User: The target is a PIN domain-containing protein from the Microgenomates group: MQKFLVDTNVWIDFLNKRENAIDLINKLTQTGEVFSSILTIIELRAGWTDEKSRHFLPIFYAQTKIIDISIEIAELAGRFLQVYKTKGISLSTVDTIIGSTAIMENCQLVTGNKKDFPMPEIKLYEIEE

The starting antibody Fv is: VH: EVQLVQSGAEVKKPGSSVKVSCKASGYTFDDNAMHWVRQAPGQSLEWIGYIKYSDGKTDYNQKFKNRATLTVDNPTNTAYMELSSLRSEDTAFYYCVNDLGWILYWGQGTLVTVSS VL: DIQLTQSPSTLSASVGDRVTITCRASESKKKKKFVIQTWFQQKPGKAPKLLMYAVKAKFSGVPSRFSGSGSGTEFTLTISSLQPDDFATYYCQQQRLYGLSFGQGTKVEVK

Backbone model:
């Protein structure tokens, strides 16, 4: 069964009922299992008032499984940061952890920001048009 | 909390039209929609359709597609449901239902009675 | 598109009883859609009130005796110890894309 790690921006669009994000999440759920990084909880909560959080968090938790940051994920993310730094590329720590989560958990990464994930080890989900 | 206030009860003759209003107030998020749902006396709930506030996009239950028209007036934050070619079977409570981030908030209902 | 069937249609119960209401979706299992599944309570002459959303999340002010569970095509609402205020009609509802689907209702009445 296919596993999908869905990036925060897709969840924001889904929760705001954007048609493309709704169609995407439905397709992923029909095809396999939907996961999110624990970092997505931080990113969502940071953008919401207490009131908006009480509305959206239960809906978000109902639609996805959450993956914690394991020691193995943290070590892989650190390795990516170091390797790419030697190539003159400054990766975001948050994006690198999300990408490392996708690798370690054998997930396809679902994101609208593919440029933030230059690592060839990451399986990127191809969003249709 | 979101609050929805609907227009008052209406008595209509068969063949005529009715237009029910629903004014929304309270906190909202950037993208919400208004659904309309009816309930005939002693019957279950029946979805009519919805309209998005942001772009006016609509979708209708096939049963009502040719008779129902949903509109919004953004300056007054008011949604409207018009049902044409009324029949006695259209006698029901009509509810506006604000979809605020997947959570549904119900208006108080408007009784529409269709009698000859 | 989704047809929801509740069981039972009517339930006679006494205060203190454990009450379970079931909602089944007719949707094909090949369309394993995510489900925003909701439970409403309605008393005569009043608009429906939200009880549970996202299967098991309680809406603000809903007593702890209400709980929801389920997945796939079958969902339950449970009242662990029925109170006088709980005699009402209960509806399940699902939202998949843009349409709302409602169950036919379950009337919980005094035995």
């Amino acid at each position: 069964m296919q596993k999908f790690l869905v990036d925060t921006n897709v969840w924001i669009d889904f929760l705001n009922k954007r048609e493309n994000a709704i169609d995407l999440i439905n397709k992923l759920t029909q095809t396999g299992e939907v996961f999110s990084s624990i970092l997505t909880i931080i990113e969502l909560r940071a953008g919401w008032t207490d009131e908006k959080s009480r509305h959206f968090l239960p809906i978000f938790y109902a639609q996805t499984k959450i993956i914690d940051i394991s020691i193995e994920i943290a070590e892989l993310a650190g390795r990516f940061l170091q390797v790419y730094k030697t190539k003159g590329i400054s990766l975001s720590t948050v994006d690198t952890i999300i990408g490392s989560t996708a690798i370690m958990e054998n997930c396809q990464l679902v994101t609208g920001n593919k440029k933030d994930f230059p690592m060839p080890e990451i399986k990127l989900y191809e969003i249709e048009e | 909390e979101v609050q929805l206030v609907q227009s008052g009860a209406e008595v209509k003759k068969p063949g005529s039209s009715v237009k029910v209003s629903c004014k929304a107030s309270g906190y909202t998020f950037d993208d919400n929609a208004m659904h309309w749902v009816r309930q005939a006396p002693g019957q279950s709930l029946e979805w009519i359709g919805y309209i998005k506030y942001s772009d006016g996009k609509t979708d209708y239950n096939q049963k009502f597609k040719n008779r129902a028209t949903l509109t919004v007036d953004n300056p007054t934050n008011t949604a409207y449901m018009e049902l044409s070619s009324l029949r006695s079977e259209d006698t029901a409570f009509y509810y506006c239902v604000n979809d605020l981030g997947w959570i549904l908030y119900w208006g108080q209902g408007t009784l529409v009675t269709v009698s000859s | 598109d989704i047809q929801l069937t509740q069981s039972p249609s009517t339930l006679s119960a006494s205060v203190g009883d454990r009450v379970t209401i079931t909602c089944r979706a007719s949707e094909s299992k090949k369309k394993k859609k995510f489900v925003i599944q909701t439970w409403f309570q309605q008393k005569p002459g009043k608009a429906p009130k939200l009880l549970m959303y996202a299967v098991k999340a309680k809406f603000s002010g809903v007593p702890s005796r209400f709980s929801g569970s389920g997945s796939g095509t079958e969902f339950t609402l449970t009242i662990s110890s029925l109170q006088p205020d709980d005699f009402a009609t209960y509806y399940c509802q699902q939202q998949r894309l843009y349409g709302l689907s409602f169950g036919q209702g379950t009337k919980v009445e005094v035995k």

Where is the site?

Model: It is a mostly helical surface spanning two target stretches, F14 to Q30 and E51 to Q63, with both hydrophobic and charged side chains. All structures and binding effects here are predictions, not measurements. Antibody residues carry VH or VL, target residues have no prefix, and numbering is sequential along each chain.

User: What happens with VL K33→S and VL L97→N?

Model: The pair is computed to be favorable and becomes the parent sequence. In CDR-L1, a lysine that only brushes T29 gives way to a serine that hydrogen-bonds to N26. In CDR-L3, the asparagine loses most of the leucine's packing against I22, which VL F34 now reaches. The short hydroxyl side chain may suit N26, but this trial cannot separate the substitutions.

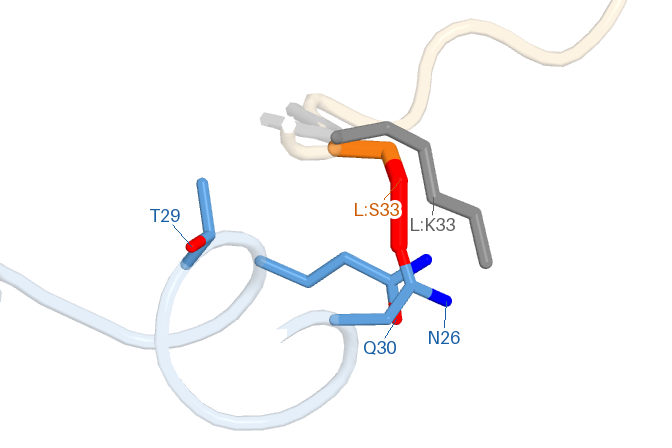
VL K33→S near N26, T29 and Q30, with the old side chain gray, the new one orange and target residues blue. Each close-up shows one of several predicted models, with close polar atoms joined by dashes; the text follows the consensus of the predictions, so the two can differ.

User: How about VL K32→T, VL F34→L and VL R96→K?

Model: This variant ranks lower and is dropped. The VL F34 ring lies against F14, I22, I25 and N26, whereas leucine only grazes Q63. Losing that packing probably outweighs a new hydrogen bond from the VL T32 backbone to Q30. Either residue at VL 96 makes only faint contact.

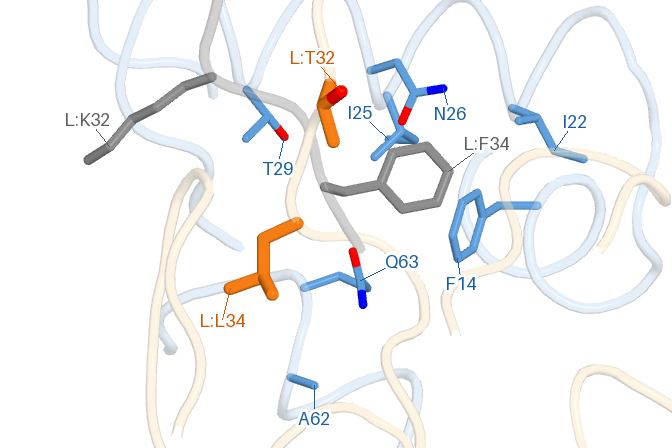
VL F34→L and VL K32→T, with F14, I22, I25, N26 and Q63.

User: And VH Y105→W with VL Y98→P?

Model: Predicted affinity is far lower, so the parent sequence stays. VH Y105 in CDR-H3 hydrogen-bonds to H55, while VL Y98 rests against K17 and bonds to its backbone. Both hydroxyls disappear, and proline may distort CDR-L3. The variant cannot be placed reliably, so its contacts are unknown.

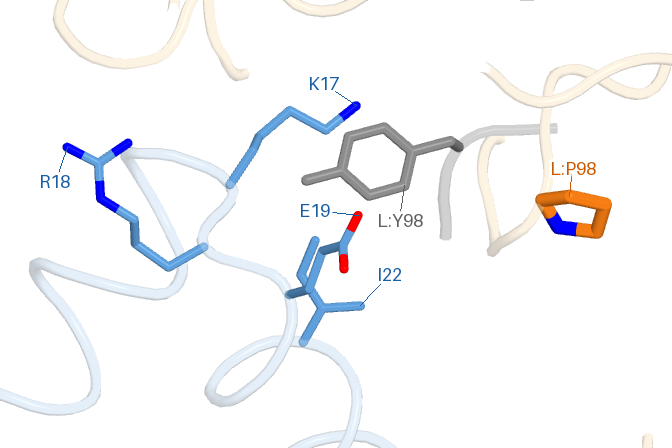
VL Y98→P laid onto the earlier pose, near K17, R18, E19 and I22.

User: What do VH W102→F, VL K31→S and VL F34→W do?

Model: They are expected to hurt greatly and are not kept. In the parent sequence, VH W102 sits among F14, L15, K17, I22 and I59 and bonds to the F14 backbone. VL F34 covers the adjoining patch, and VL K31 meets Q30. Resizing both aromatics may spoil the fit, but no dependable pose shows how.

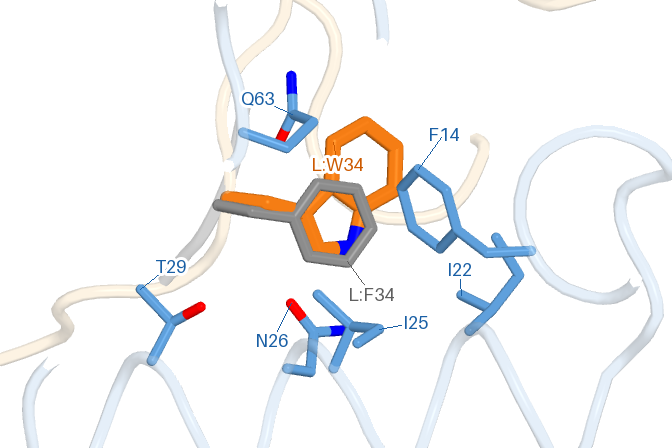
VL F34→W, with F14, I22, I25 and N26.

User: What about VL S33→K, VL F59→H and VL G99→L?

Model: The set is computed to be unfavorable and is discarded. Restoring lysine removes the hydrogen bond to N26, the histidine in CDR-L2 hardly reaches H55 where phenylalanine packs, and VL F34 leaves I25. VL 99 has no lasting contact either way. A new backbone bond from VH E1 to E51 apparently does not compensate.

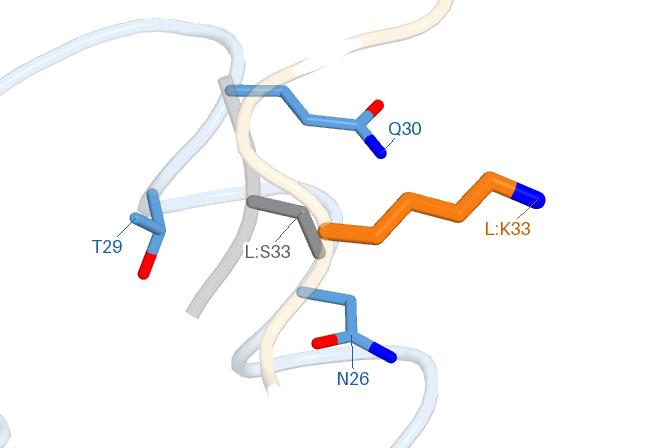
VL S33→K, with N26, T29 and Q30.

User: How do VH Y53→R, VL A57→L and VL Q95→E fare?

Model: This variant is expected to be a stronger binder, and all three enter the parent sequence. In CDR-L2, leucine extends alanine's contact with P58 to I59 and A62. In CDR-L3, glutamate turns a hydrogen bond to K17 into a salt bridge with packing. Both are plausible contributors, while VH 53 makes no steady contact before or after.

The pose also shifts, further blurring the credit. VH T28 and VH F29 engage E51, VH D99 stops packing against K17, and the salt bridges from VH D31 to R18 and VH K57 to E19 break.

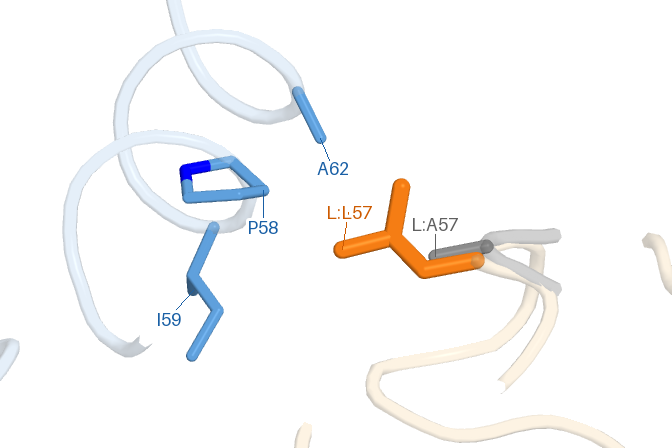
VL A57→L beside P58, I59 and A62, with the old binder laid onto the new pose.

User: What follows from VH Y27→D and VH D31→Y?

Model: The pair ranks far lower, leaving the parent sequence in place. VH D31 loses its salt bridge, which in this pose is with K52, and VH Y27 loses a light touch on E51. Neither replacement holds the target, and VH T28 and VH F29 release E51. Moving a negative charge from near K52 toward acidic E51 may unsettle CDR-H1.

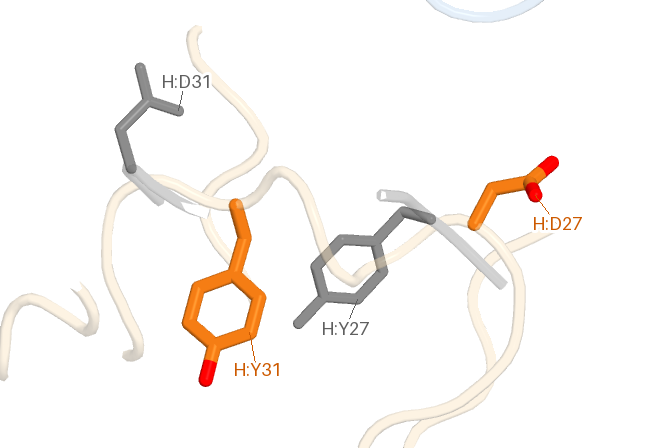
VH Y27→D and VH D31→Y, with the old binder laid onto the new pose.

User: And VH L100→V with VL Y98→N?

Model: These are computed to be strongly unfavorable and are set aside. Valine adds packing and a backbone hydrogen bond at H55, which leucine only skims. However, asparagine gives up most of the tyrosine's contact with K17, VH T28 loses its bonds to E51, and VL I36 leaves I22. Those losses probably dominate.

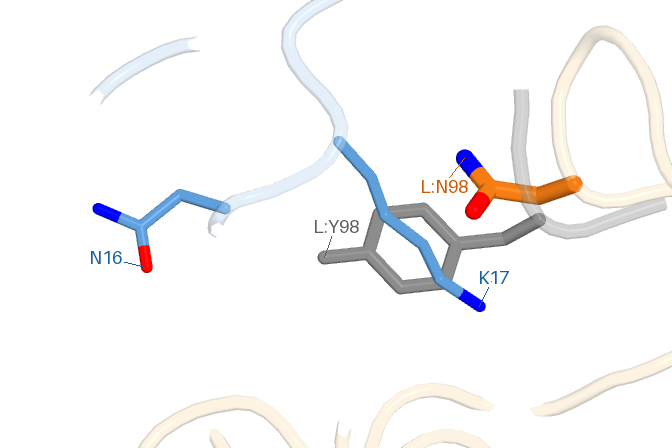
VL Y98→N, with N16 and K17.

User: What does VL V35→L do?

Model: It is expected to help and joins the parent sequence. Valine at this CDR-L1 position already meets F14 and N26, and leucine keeps both while reaching I25. As the only substitution, it earns the credit, probably because the longer branched side chain buries more hydrophobic surface.

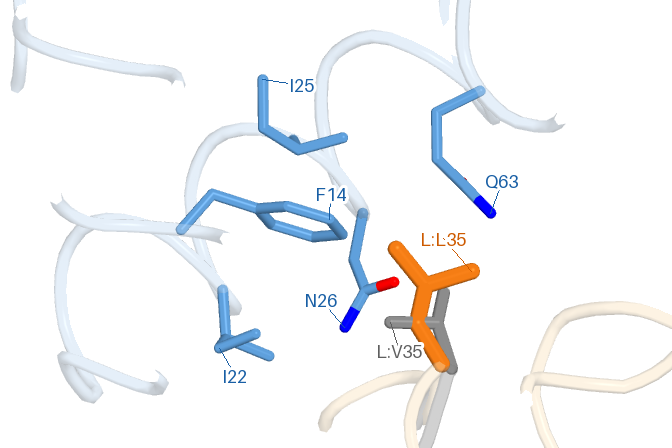
VL V35→L, with F14, I22, I25, N26 and Q63.

User: How about VH Y27→T?

Model: Predicted affinity is lower, so tyrosine stays. Threonine replaces a glancing contact with a hydrogen bond to E51, but packing is lost between VL A54 and I59, VL K56 and A62, and VL N97 and E19. The local gain may come at the expense of how VL sits.

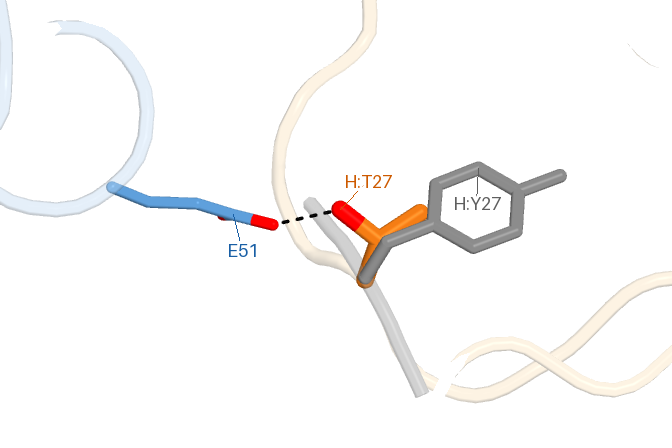
VH Y27→T beside E51.

User: And VH T28→R?

Model: This is expected to be a much weaker binder, and threonine is retained. VH T28 hydrogen-bonds to E51 through both backbone and side chain, while arginine finds no stable contact, although VH Y27 now leans on E51. Short hydrogen-bonding geometry seems to matter more here than opposite charge.

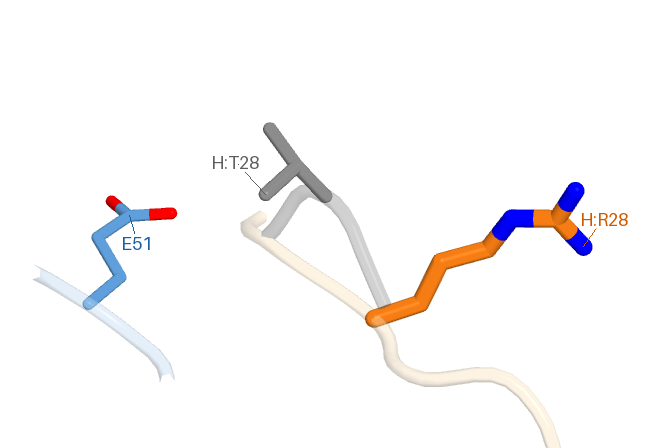
VH T28→R beside E51.

User: What comes of VL K32→V and VL L100→W?

Model: The variant ranks about the same, and the parent sequence is unchanged. VL 32 trades a faint contact with D23 for one with N26, and neither residue at VL 100 engages the target steadily. Both positions look peripheral, and VL A54 leaves I59 without an evident net cost.

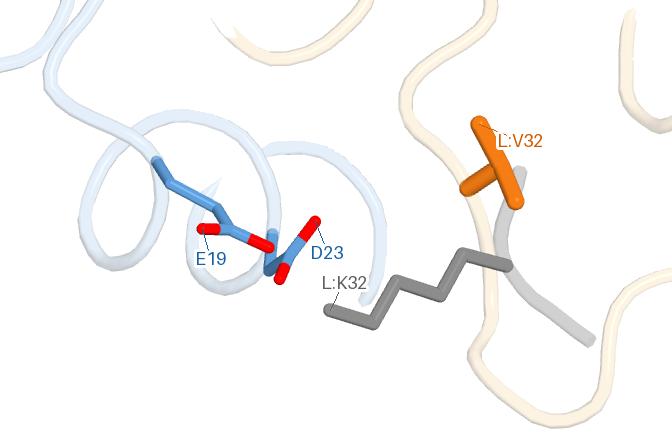
VL K32→V, with E19 and D23.

User: What about VH D99→Y with VL L57→E?

Model: Together they are expected to hurt badly, and neither is kept. Tyrosine cannot reproduce the salt bridge from VH D99 to K17, and glutamate brings charge where VL L57 covers nonpolar P58, I59 and A62. Either could be responsible, and the variant's placement is too uncertain to reveal new contacts.

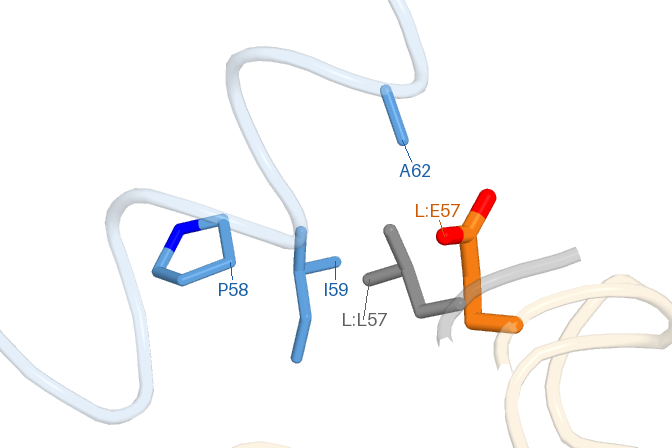
VL L57→E, with P58, I59 and A62.

User: How does VH W102→F fare alone?

Model: It ranks lower, so tryptophan remains. Phenylalanine still contacts F14, K17, I22 and I59 and lies against L15, but it lacks the indole NH that bonds to the L15 backbone in this parent sequence. VL A54 also leaves I59. New backbone bonds from VH L100 to H55 and VH G101 to K17 seem not to make up for the smaller ring and missing donor.

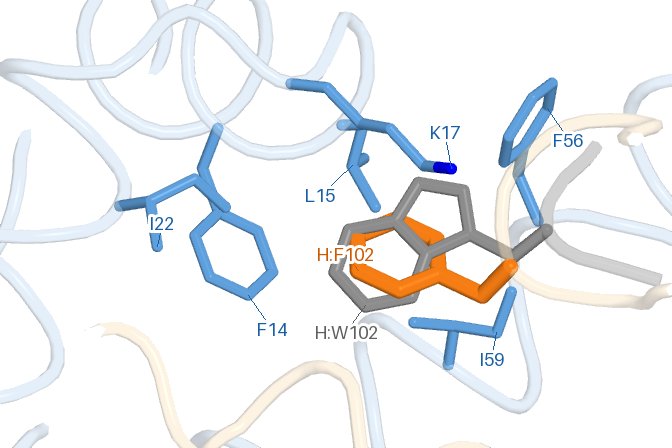
VH W102→F among F14, L15, K17, I22, F56 and I59.

User: And VH Y105→F with VL S33→V?

Model: The pair is computed to be unfavorable and is not adopted. Phenylalanine sits more firmly against H55 than tyrosine does, and valine keeps serine's N26 packing while adding a backbone bond there and contact with Q30. VL K56 loses A62, but the contacts do not clearly explain the outcome.

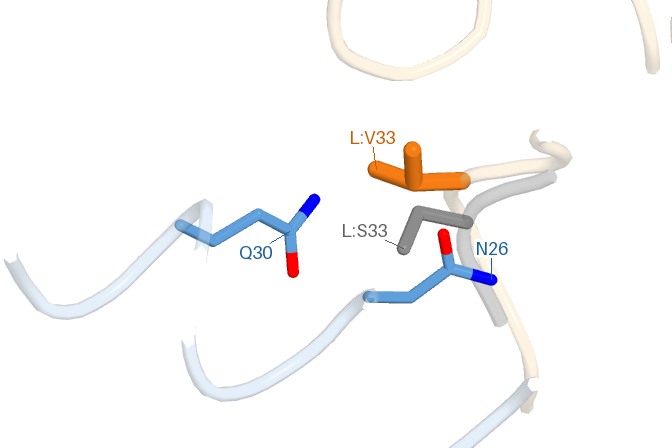
VL S33→V, with N26 and Q30.

User: Which design is best overall?

Model: It carries VH Y53→R, VL K33→S, VL V35→L, VL A57→L, VL Q95→E and VL L97→N, has a confidently predicted interface, and ranks far higher than the start: VH: EVQLVQSGAEVKKPGSSVKVSCKASGYTFDDNAMHWVRQAPGQSLEWIGYIKRSDGKTDYNQKFKNRATLTVDNPTNTAYMELSSLRSEDTAFYYCVNDLGWILYWGQGTLVTVSS VL: DIQLTQSPSTLSASVGDRVTITCRASESKKKKSFLIQTWFQQKPGKAPKLLMYAVKLKFSGVPSRFSGSGSGTEFTLTISSLQPDDFATYYCQQERNYGLSFGQGTKVEVK

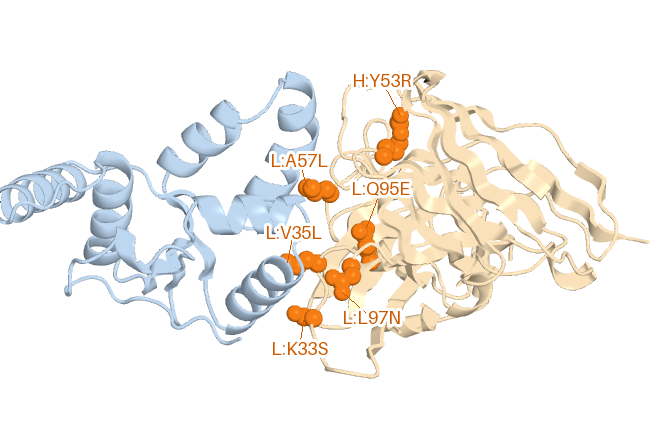
The final complex, with the target pale blue, the binder pale orange and side chains that differ from the start as orange spheres.

User: What does this target want from a binder?

Model: The predictions favor a hydrophobic center with well-placed polar contacts around it. Tryptophan at VH 102 supplies bulk and a hydrogen bond to the target backbone. Leucine at VL 35 covers F14 and I25, and leucine at VL 57 covers P58, I59 and A62.

Around that center, they favor acidic VH D99 and VL E95 at K17, threonine at VH 28 against E51, and aromatic VH F29 across E51, K52 and H55. Small VL S33 meets N26, polar VL N97 bonds to E19, and basic VL R96 pairs with E19 and D23. Only the preferences at VH 27, VH 28, VH 102 and VL 35 rest on single substitutions.

The predictions argue against arginine at VH 28, threonine at VH 27 and phenylalanine at VH 102. With less certainty, they disfavor charge at VL 57 and replacing VH D31, VH D99, VH Y105, VL F34 or VL Y98. An added hydrogen bond is not reliably expected to help when contacts elsewhere are lost.